# Mutating a minibinder against a DUF190 domain-containing protein

The binder covers a surface made largely of β-strands on a DUF190 domain-containing protein from Rhodocytophaga. Hydrophobic and charged side chains lie together on these strands, bordered by loops bearing polar and aromatic residues.

Target sequence, which may be one domain of the protein: MESNSLLFGNIESGLSLIELFTIVKQRFERTQIRESTHYASGKYIRTDFGHEGYMTFEKINPKEYLIKAEAELPGDLLQLAAMLDKLFKQNEIKLIFEVYDRHNNLYASDKLKR

Starting sequence of the 72-residue minibinder: MKPFSLLRIGILKYIKAKKKGEGSADIVKDVVQRLSEKQKEEFLKELLEEAKEAGISEEDVREVWEEFLKEN

Predicted complex (target, then binder):
Amino acid sequence: MESNSLLFGNIESGLSLIELFTIVKQRFERTQIRESTHYASGKYIRTDFGHEGYMTFEKINPKEYLIKAEAELPGDLLQLAAMLDKLFKQNEIKLIFEVYDRHNNLYASDKLKR
Amino acid sequence: MKPFSLLRIGILKYIKAKKKGEGSADIVKDVVQRLSEKQKEEFLKELLEEAKEAGISEEDVREVWEEFLKEN
């Protein structure tokens, strides 16, 4: 079974997990806070989109979150990135990201676009 | 630009945060495990070079790297 396409991103924000959840939930109905023993805080944000796409947000320090998203097609992840960029801009949050195809080739980034 | 530059940055930030008793690495670990063995070797080489420039010891990098290679 081949890997999905991948988005890896970073946002600079001091927002709490609940505050970020509230923002993401505005545009992505299937957004949840989930409990995990693997995450240092014990919680993370998960959003499902499309048929089998998902993204997760992990607070890695007081001022930053990482984003991982997977979907079959890298174009879908680029569209996701555009939606996130617009949402986060409206909330004064800077997004940087890289999108990779299923073979881990760079497809697009916030600095390089297809 | 070399592939996975944000991942390398994320790892270095995690190492610094871990020294303060903070930080989480679950997403980073997941993405590292996606890499092939060849990609992991190339990635680690670049990570060590960037760590040196950031004042992060090779020992700290290798400790975290071994942790990331373990199965989730």

The binder meets this surface mainly through its first two helices and the loops preceding them. Each round mutates the best design so far, called the template. All structures and effects on binding are computed rather than measured.

## Round 1: L7V, A25S and Q39N

For the binder carrying L7V, A25S and Q39N, predicted association is less favorable than for the starting template. Val7 still meets target Phe8 and Ser25 hydrogen-bonds to target Glu58, but neighboring Ser24 loses that glutamate. In helix 3, the shorter Asn39 gives up the bond to target Asn104. Either loss could contribute.

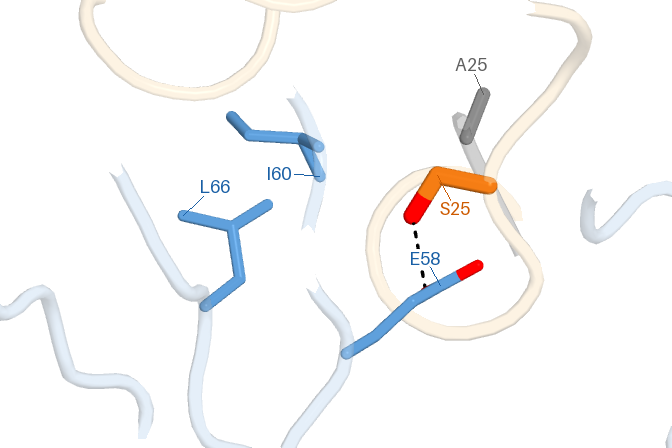
A25S near target Glu58, Ile60 and Leu66, with the old side chain gray, the new one orange and target residues blue. Each close-up shows one of several predicted models, with close polar atoms joined by dashes; only those that persist from model to model count as bonds in the text.

## Round 2: P3S, L6R and G23P

With P3S, L6R and G23P, predicted binding goes down sharply, and the binder cannot be placed reliably. In the template, binder Leu6 in helix 1 lies against target Phe8, Ile96, Phe97 and Glu98. A charge in this largely hydrophobic patch is a plausible cause, although the two loop mutations may share responsibility.

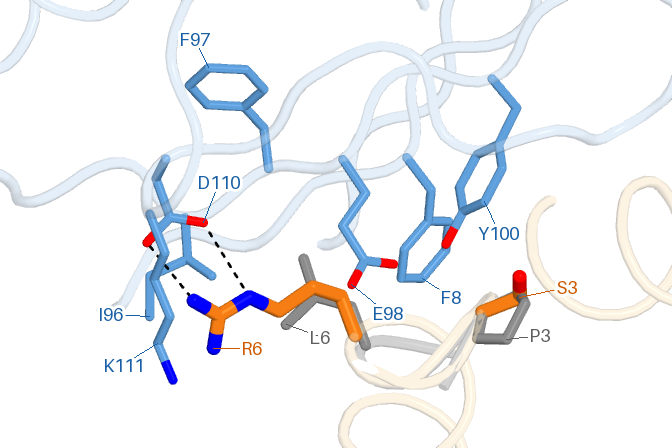
L6R and P3S with target Phe8, Ile96, Phe97, Glu98 and Tyr100.

## Round 3: V31P

V31P modifies helix 2, and the binder's predicted affinity falls. Proline retains valine's contacts with target Leu6 and Phe8 but loses Lys68, while binder Ile27 parts from Phe8. Lacking a backbone amide hydrogen, proline probably disturbs the helix that positions these side chains.

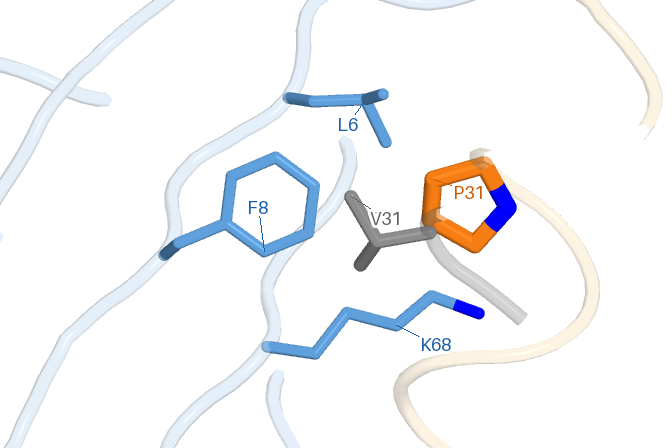
V31P beside target Leu6, Phe8 and Lys68.

## Round 4: F4L

As long as F4L is included, the binder is expected to underperform the template. This loop residue keeps its backbone hydrogen bond and packing with target Tyr100, but neither it nor binder Arg34 still rests against target Asn104. The broader aromatic ring appears to span this site better.

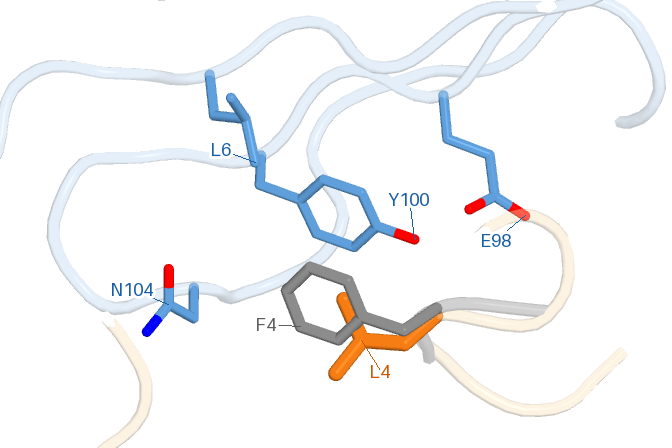
F4L near target Tyr100 and Asn104.

## Round 5: A25V

For the binder carrying A25V, modelled association is disfavored relative to the template. Valine, in the loop before helix 2, preserves the backbone bond to target Glu58 and adds contact with target Tyr39. The contacts do not explain the decline; a β-branched side chain may strain the loop.

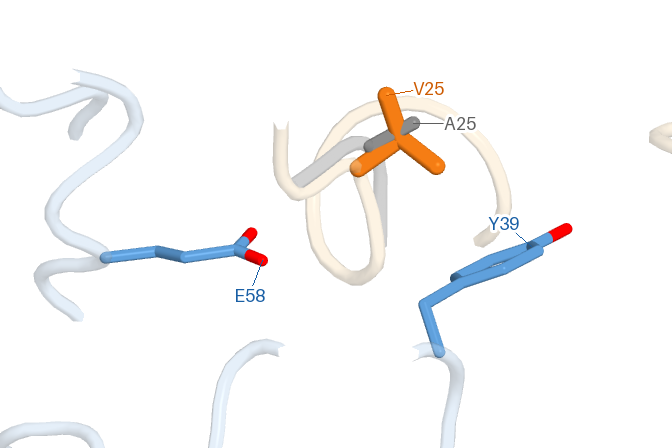
A25V with target Tyr39 and Glu58.

## Round 6: L6Y, A25N and R34L

With L6Y, A25N and R34L, computed binding drops steeply, leaving no dependable bound arrangement. Tyrosine may crowd the patch occupied by binder Leu6, and leucine cannot reproduce the side-chain hydrogen bonds from binder Arg34 to target Asn4, Asp101 and Asn104. Neither effect can be separated from that of A25N.

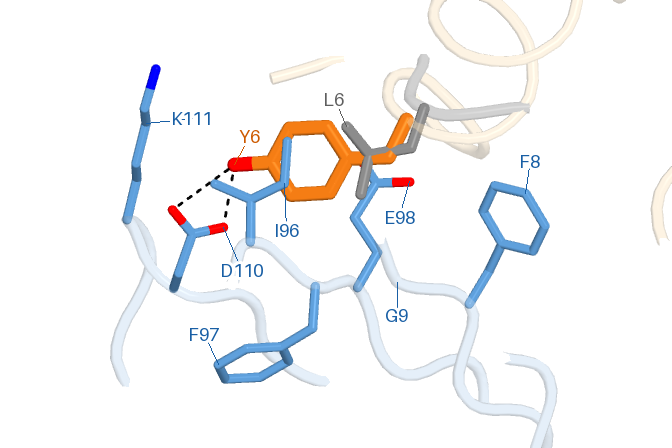
L6Y among target Phe8, Ile96, Phe97 and Glu98.

## Round 7: S5N, L6K and I27Y

S5N, L6K and I27Y alter the first two helices, and predicted affinity falls greatly. The complex is too uncertain to assign new contacts. In the template, binder Ser5 and Leu6 hydrogen-bond to target Glu98, while Ile27 nestles among target Phe8, Glu58, Leu66, Ile67 and Lys68. Added charge and bulk may upset both sites.

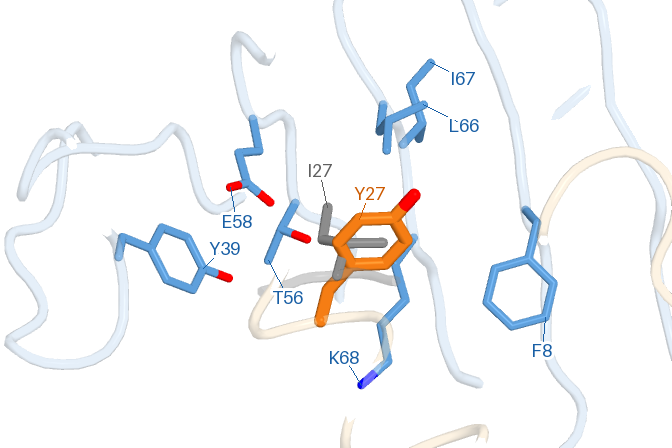
I27Y with target Phe8, Glu58, Leu66 and Lys68.

## Round 8: V28L

With V28L included, the binder is predicted to outbind the template. Val28 in helix 2 only grazes target Glu58 and Leu66, whereas the longer leucine settles against Phe8 and Leu66. Binder Ile27 also gains contact with target Phe57. Leucine seems to fill spare hydrophobic space, and V28L joins the template.

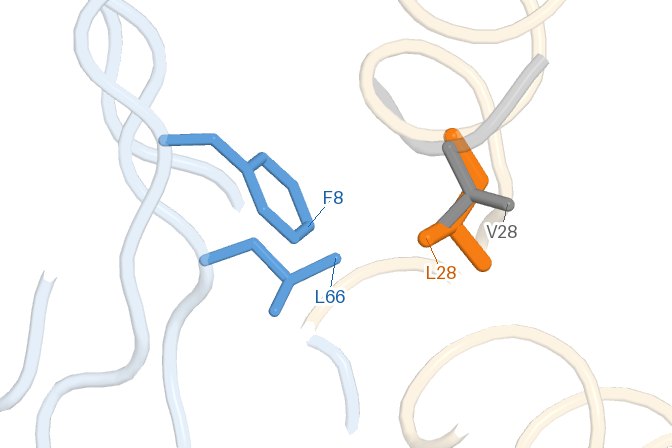
V28L beside target Phe8 and Leu66.

## Round 9: F4R, G23S and S24E

For the binder carrying F4R, G23S and S24E, predicted association is strongly disfavored, and no reliable placement emerges. Binder Ser24 had hydrogen-bonded to target Glu58, which a glutamate could repel. Removing the Phe4 ring from target Tyr100, or the flexibility of binder Gly23, could also matter.

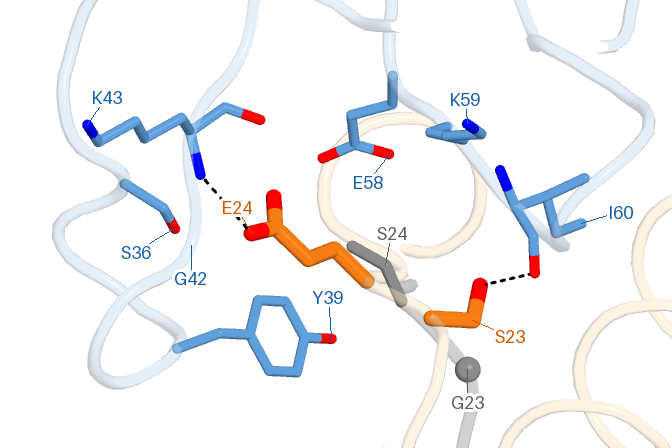
S24E and G23S near target Tyr39, Glu58 and Ile60.

## Round 10: I27Y

With I27Y alone, modelled binding goes down markedly. Tyrosine gains a hydrogen bond to target Tyr44 but abandons Phe8, Phe57, Leu66 and Ile67, and binder Leu28 also loses target Phe8. The new polar contact apparently cannot repay the lost hydrophobic fit.

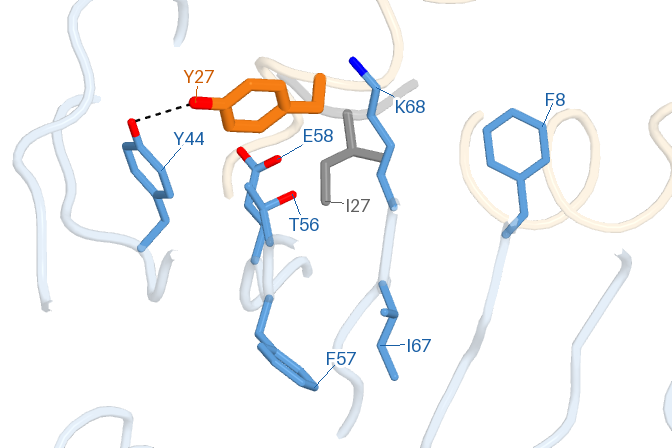
I27Y with target Phe8, Tyr44, Thr56, Glu58 and Lys68.

## Round 11: R34Y

R34Y changes helix 2, and computed affinity falls steeply. Arginine donates hydrogen bonds to target Asn104 and the backbones of Asn4 and Asp101. Tyrosine bonds to target Glu70 and, through its own backbone, to Asn104. Its hydroxyl is probably a poor substitute for a guanidinium group that bridges separate target loops.

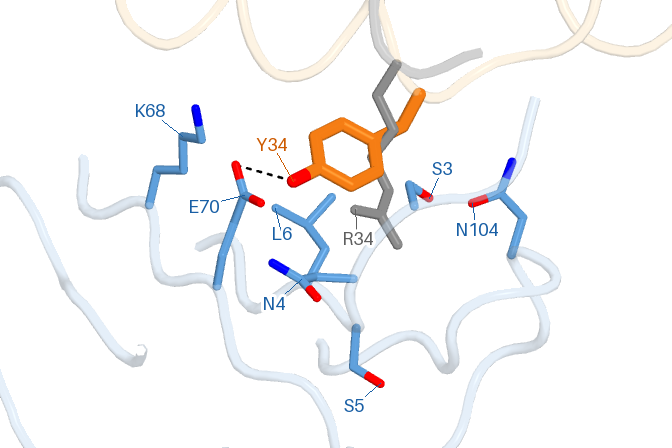
R34Y among target Asn4, Leu6, Lys68, Glu70 and Asn104.

## Round 12: L6A, L7M and D26E

As long as it carries L6A, L7M and D26E, the binder is expected to trail the template. Ala6 falls short of target Ile96 and Phe97, while Met7 adds contact with target Tyr100. Glu26 reaches target His38 but loses aspartate's hydrogen bond to Ser36. The losses appear to outweigh the gains, though no mutation is isolated.

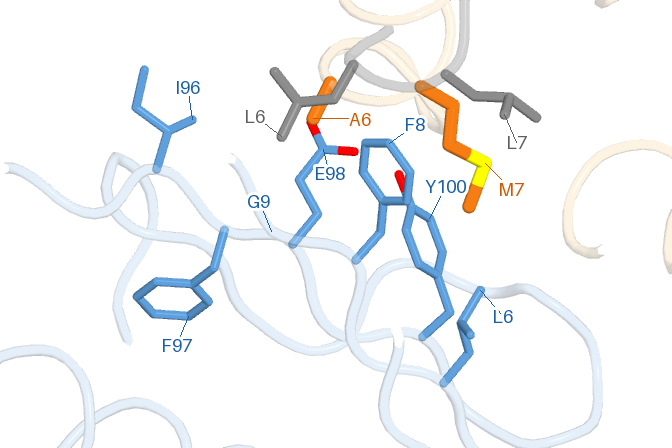
L6A and L7M near target Phe8, Ile96, Phe97 and Tyr100.

## Round 13: L28F

For the binder carrying L28F, computed association is far less favorable than for the template. Phenylalanine keeps target Leu66 but loses Phe8. Binder Ile27 loses target Phe57, and the preceding loop gives up some contact with target Glu58. The ring is probably too bulky for a space that leucine fills and valine underfills.

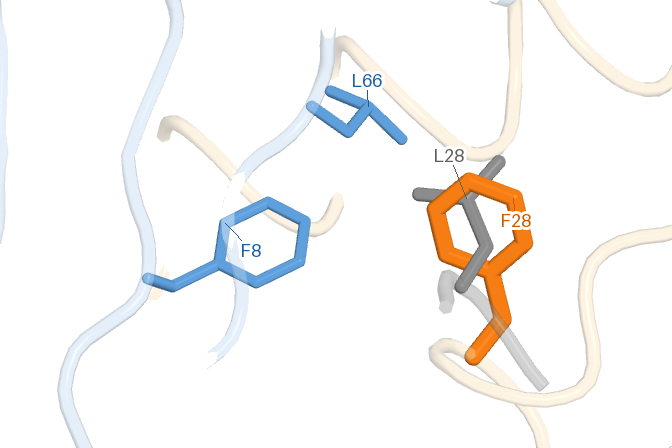
L28F beside target Phe8 and Leu66.

## Round 14: M1S, P3L and Q39E

With M1S, P3L and Q39E, predicted binding goes up. In the N-terminal loop, Leu3 lies against target Tyr100, which proline only brushed, while Ser1 makes no lasting contact. Glu39 preserves the hydrogen bond to target Asn104. The added hydrophobic contact may help, but the gain belongs to the set, and all three enter the template.

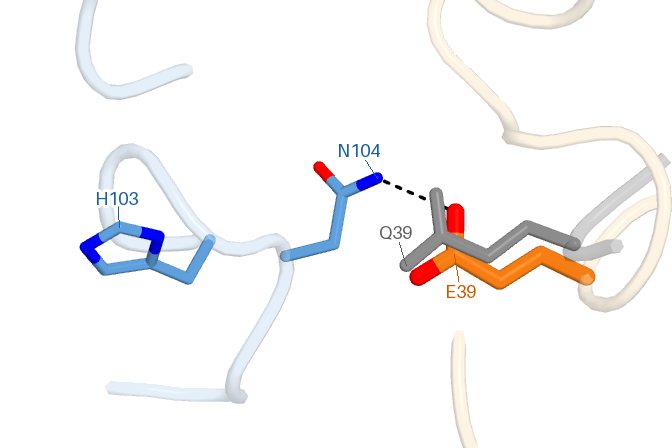
Q39E near target His103 and Asn104.

## Round 15: S5E, L6R and I27L

The binder is modified through S5E, L6R and I27L, and its modelled affinity falls sharply. Arg6 forms a salt bridge with target Glu98 and a hydrogen bond to Asn10, but leaves Ile96 and Phe97. Binder Glu5 has no stable partner, Leu27 loses target Phe57, and Phe4 detaches from target Tyr100 and Asn104. Polar gains again seem insufficient to offset lost packing.

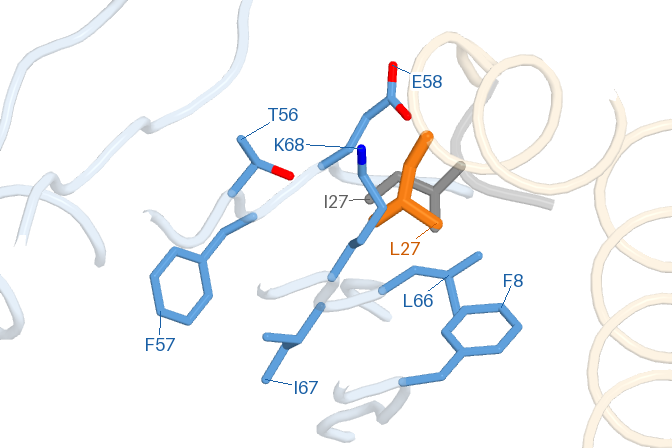
I27L among target Phe8, Phe57, Glu58 and Leu66.

## Round 16: A25G

With A25G included, the binder is expected to bind more tightly than the template. Neither alanine nor glycine makes much contact here, but binder Glu22 now meets target Pro62, and Ser24 meets target Tyr39. Glycine's small size and backbone freedom may let the loop settle closer. A25G is carried forward.

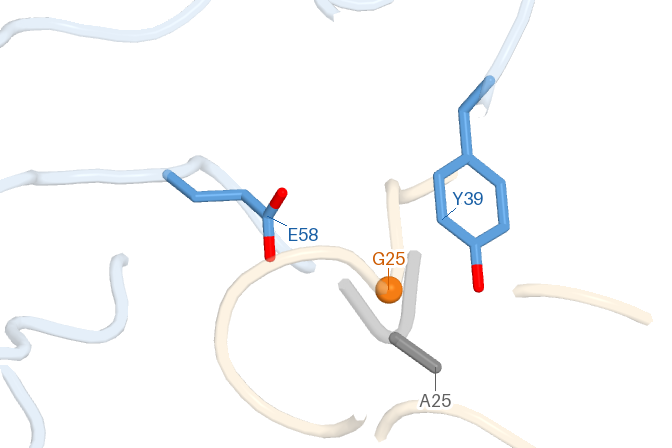
A25G with target Tyr39 and Glu58.

## Round 17: D26E

For the binder carrying D26E, predicted association is disfavored relative to the template. At the start of helix 2, Asp26 hydrogen-bonds to target Ser36 and His38. Glutamate loses these bonds while retaining contact with target Tyr39 and the backbone bond to Glu58. Since the charge is unchanged, the extra methylene probably misplaces the carboxylate.

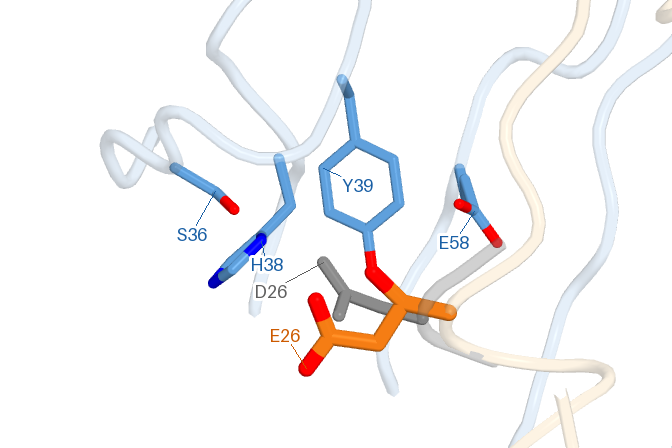
D26E near target Ser36, His38, Tyr39 and Glu58.

## Round 18: G25R

With G25R, computed binding goes down greatly. Arginine only skims target Glu58, forming no salt bridge, and binder Glu67 in helix 4 loses its hydrogen bond to target Tyr39. Together with A25V and A25G, this suggests that the loop prefers minimal bulk at position 25.

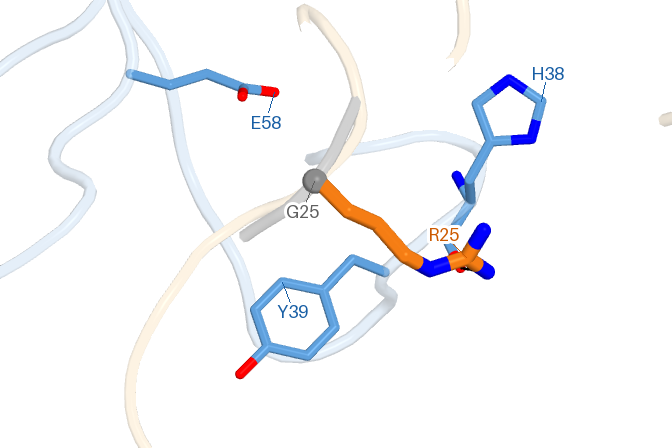
G25R beside target His38, Tyr39 and Glu58.

## Round 19: F4W, A17Y and E22K

F4W, A17Y and E22K modify helix 1 and its flanking loops, and predicted affinity falls far below the template's. Trp4 keeps phenylalanine's contacts and adds target Leu6. Tyr17 reaches target Asn61 and Pro62, while Lys22 loses glutamate's contact with Pro62. The contacts do not explain so large a decline, though crowding or the charge reversal might.

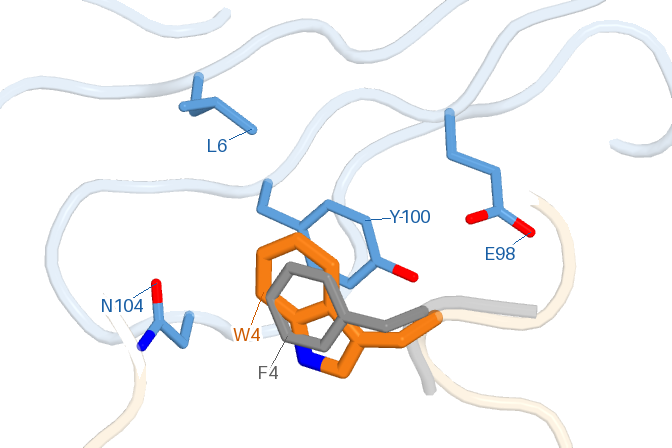
F4W with target Leu6, Tyr100 and Asn104.

## The resulting design and the target's preferences

The best design carries M1S, P3L, A25G, V28L and Q39E. Its interface is modelled with confidence, and it is predicted to bind far better than the starting design.

Final sequence: SKLFSLLRIGILKYIKAKKKGEGSGDILKDVVQRLSEKEKEEFLKELLEEAKEAGISEEDVREVWEEFLKEN

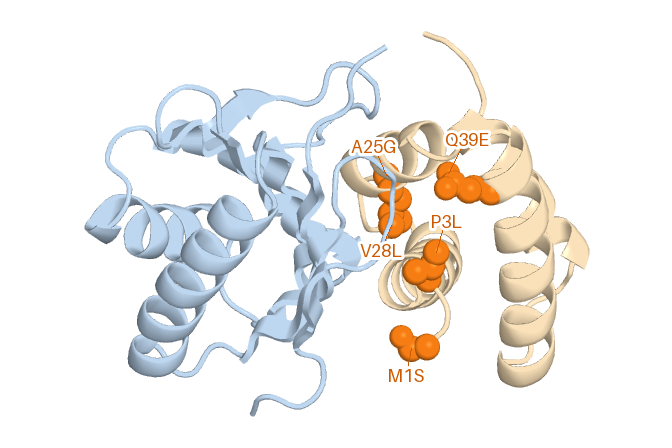
The whole final complex, with the target pale blue, the binder pale orange and side chains that differ from the start as orange spheres.

The predictions favor a closely fitted aliphatic cluster around target Phe8, formed by binder Leu6, Leu7, Ile27, Leu28 and Val31. Leucine at position 28 surpasses both valine and phenylalanine, and isoleucine at 27 is much preferred to tyrosine. Every design replacing binder Leu6 fares worse, although each also carries other mutations.

Around this cluster, the favored binder has Phe4 against target Tyr100 and Asn104, Arg34 bonding to target Asn4, Asp101 and Asn104, and the short Asp26 reaching target Ser36 and His38. Glycine is the best residue tried at binder position 25, whereas Ser1, Leu3 and Glu39 are supported only as a group. Salt bridges from binder Lys13 to target Glu64 and from binder Asp30 to target Lys68 are present, but their value is untested.

The predictions argue against aromatic bulk at binder positions 27 and 28, proline at 31, larger side chains at 25 and 26, and exchanging well-fitted hydrophobic packing for new polar contacts.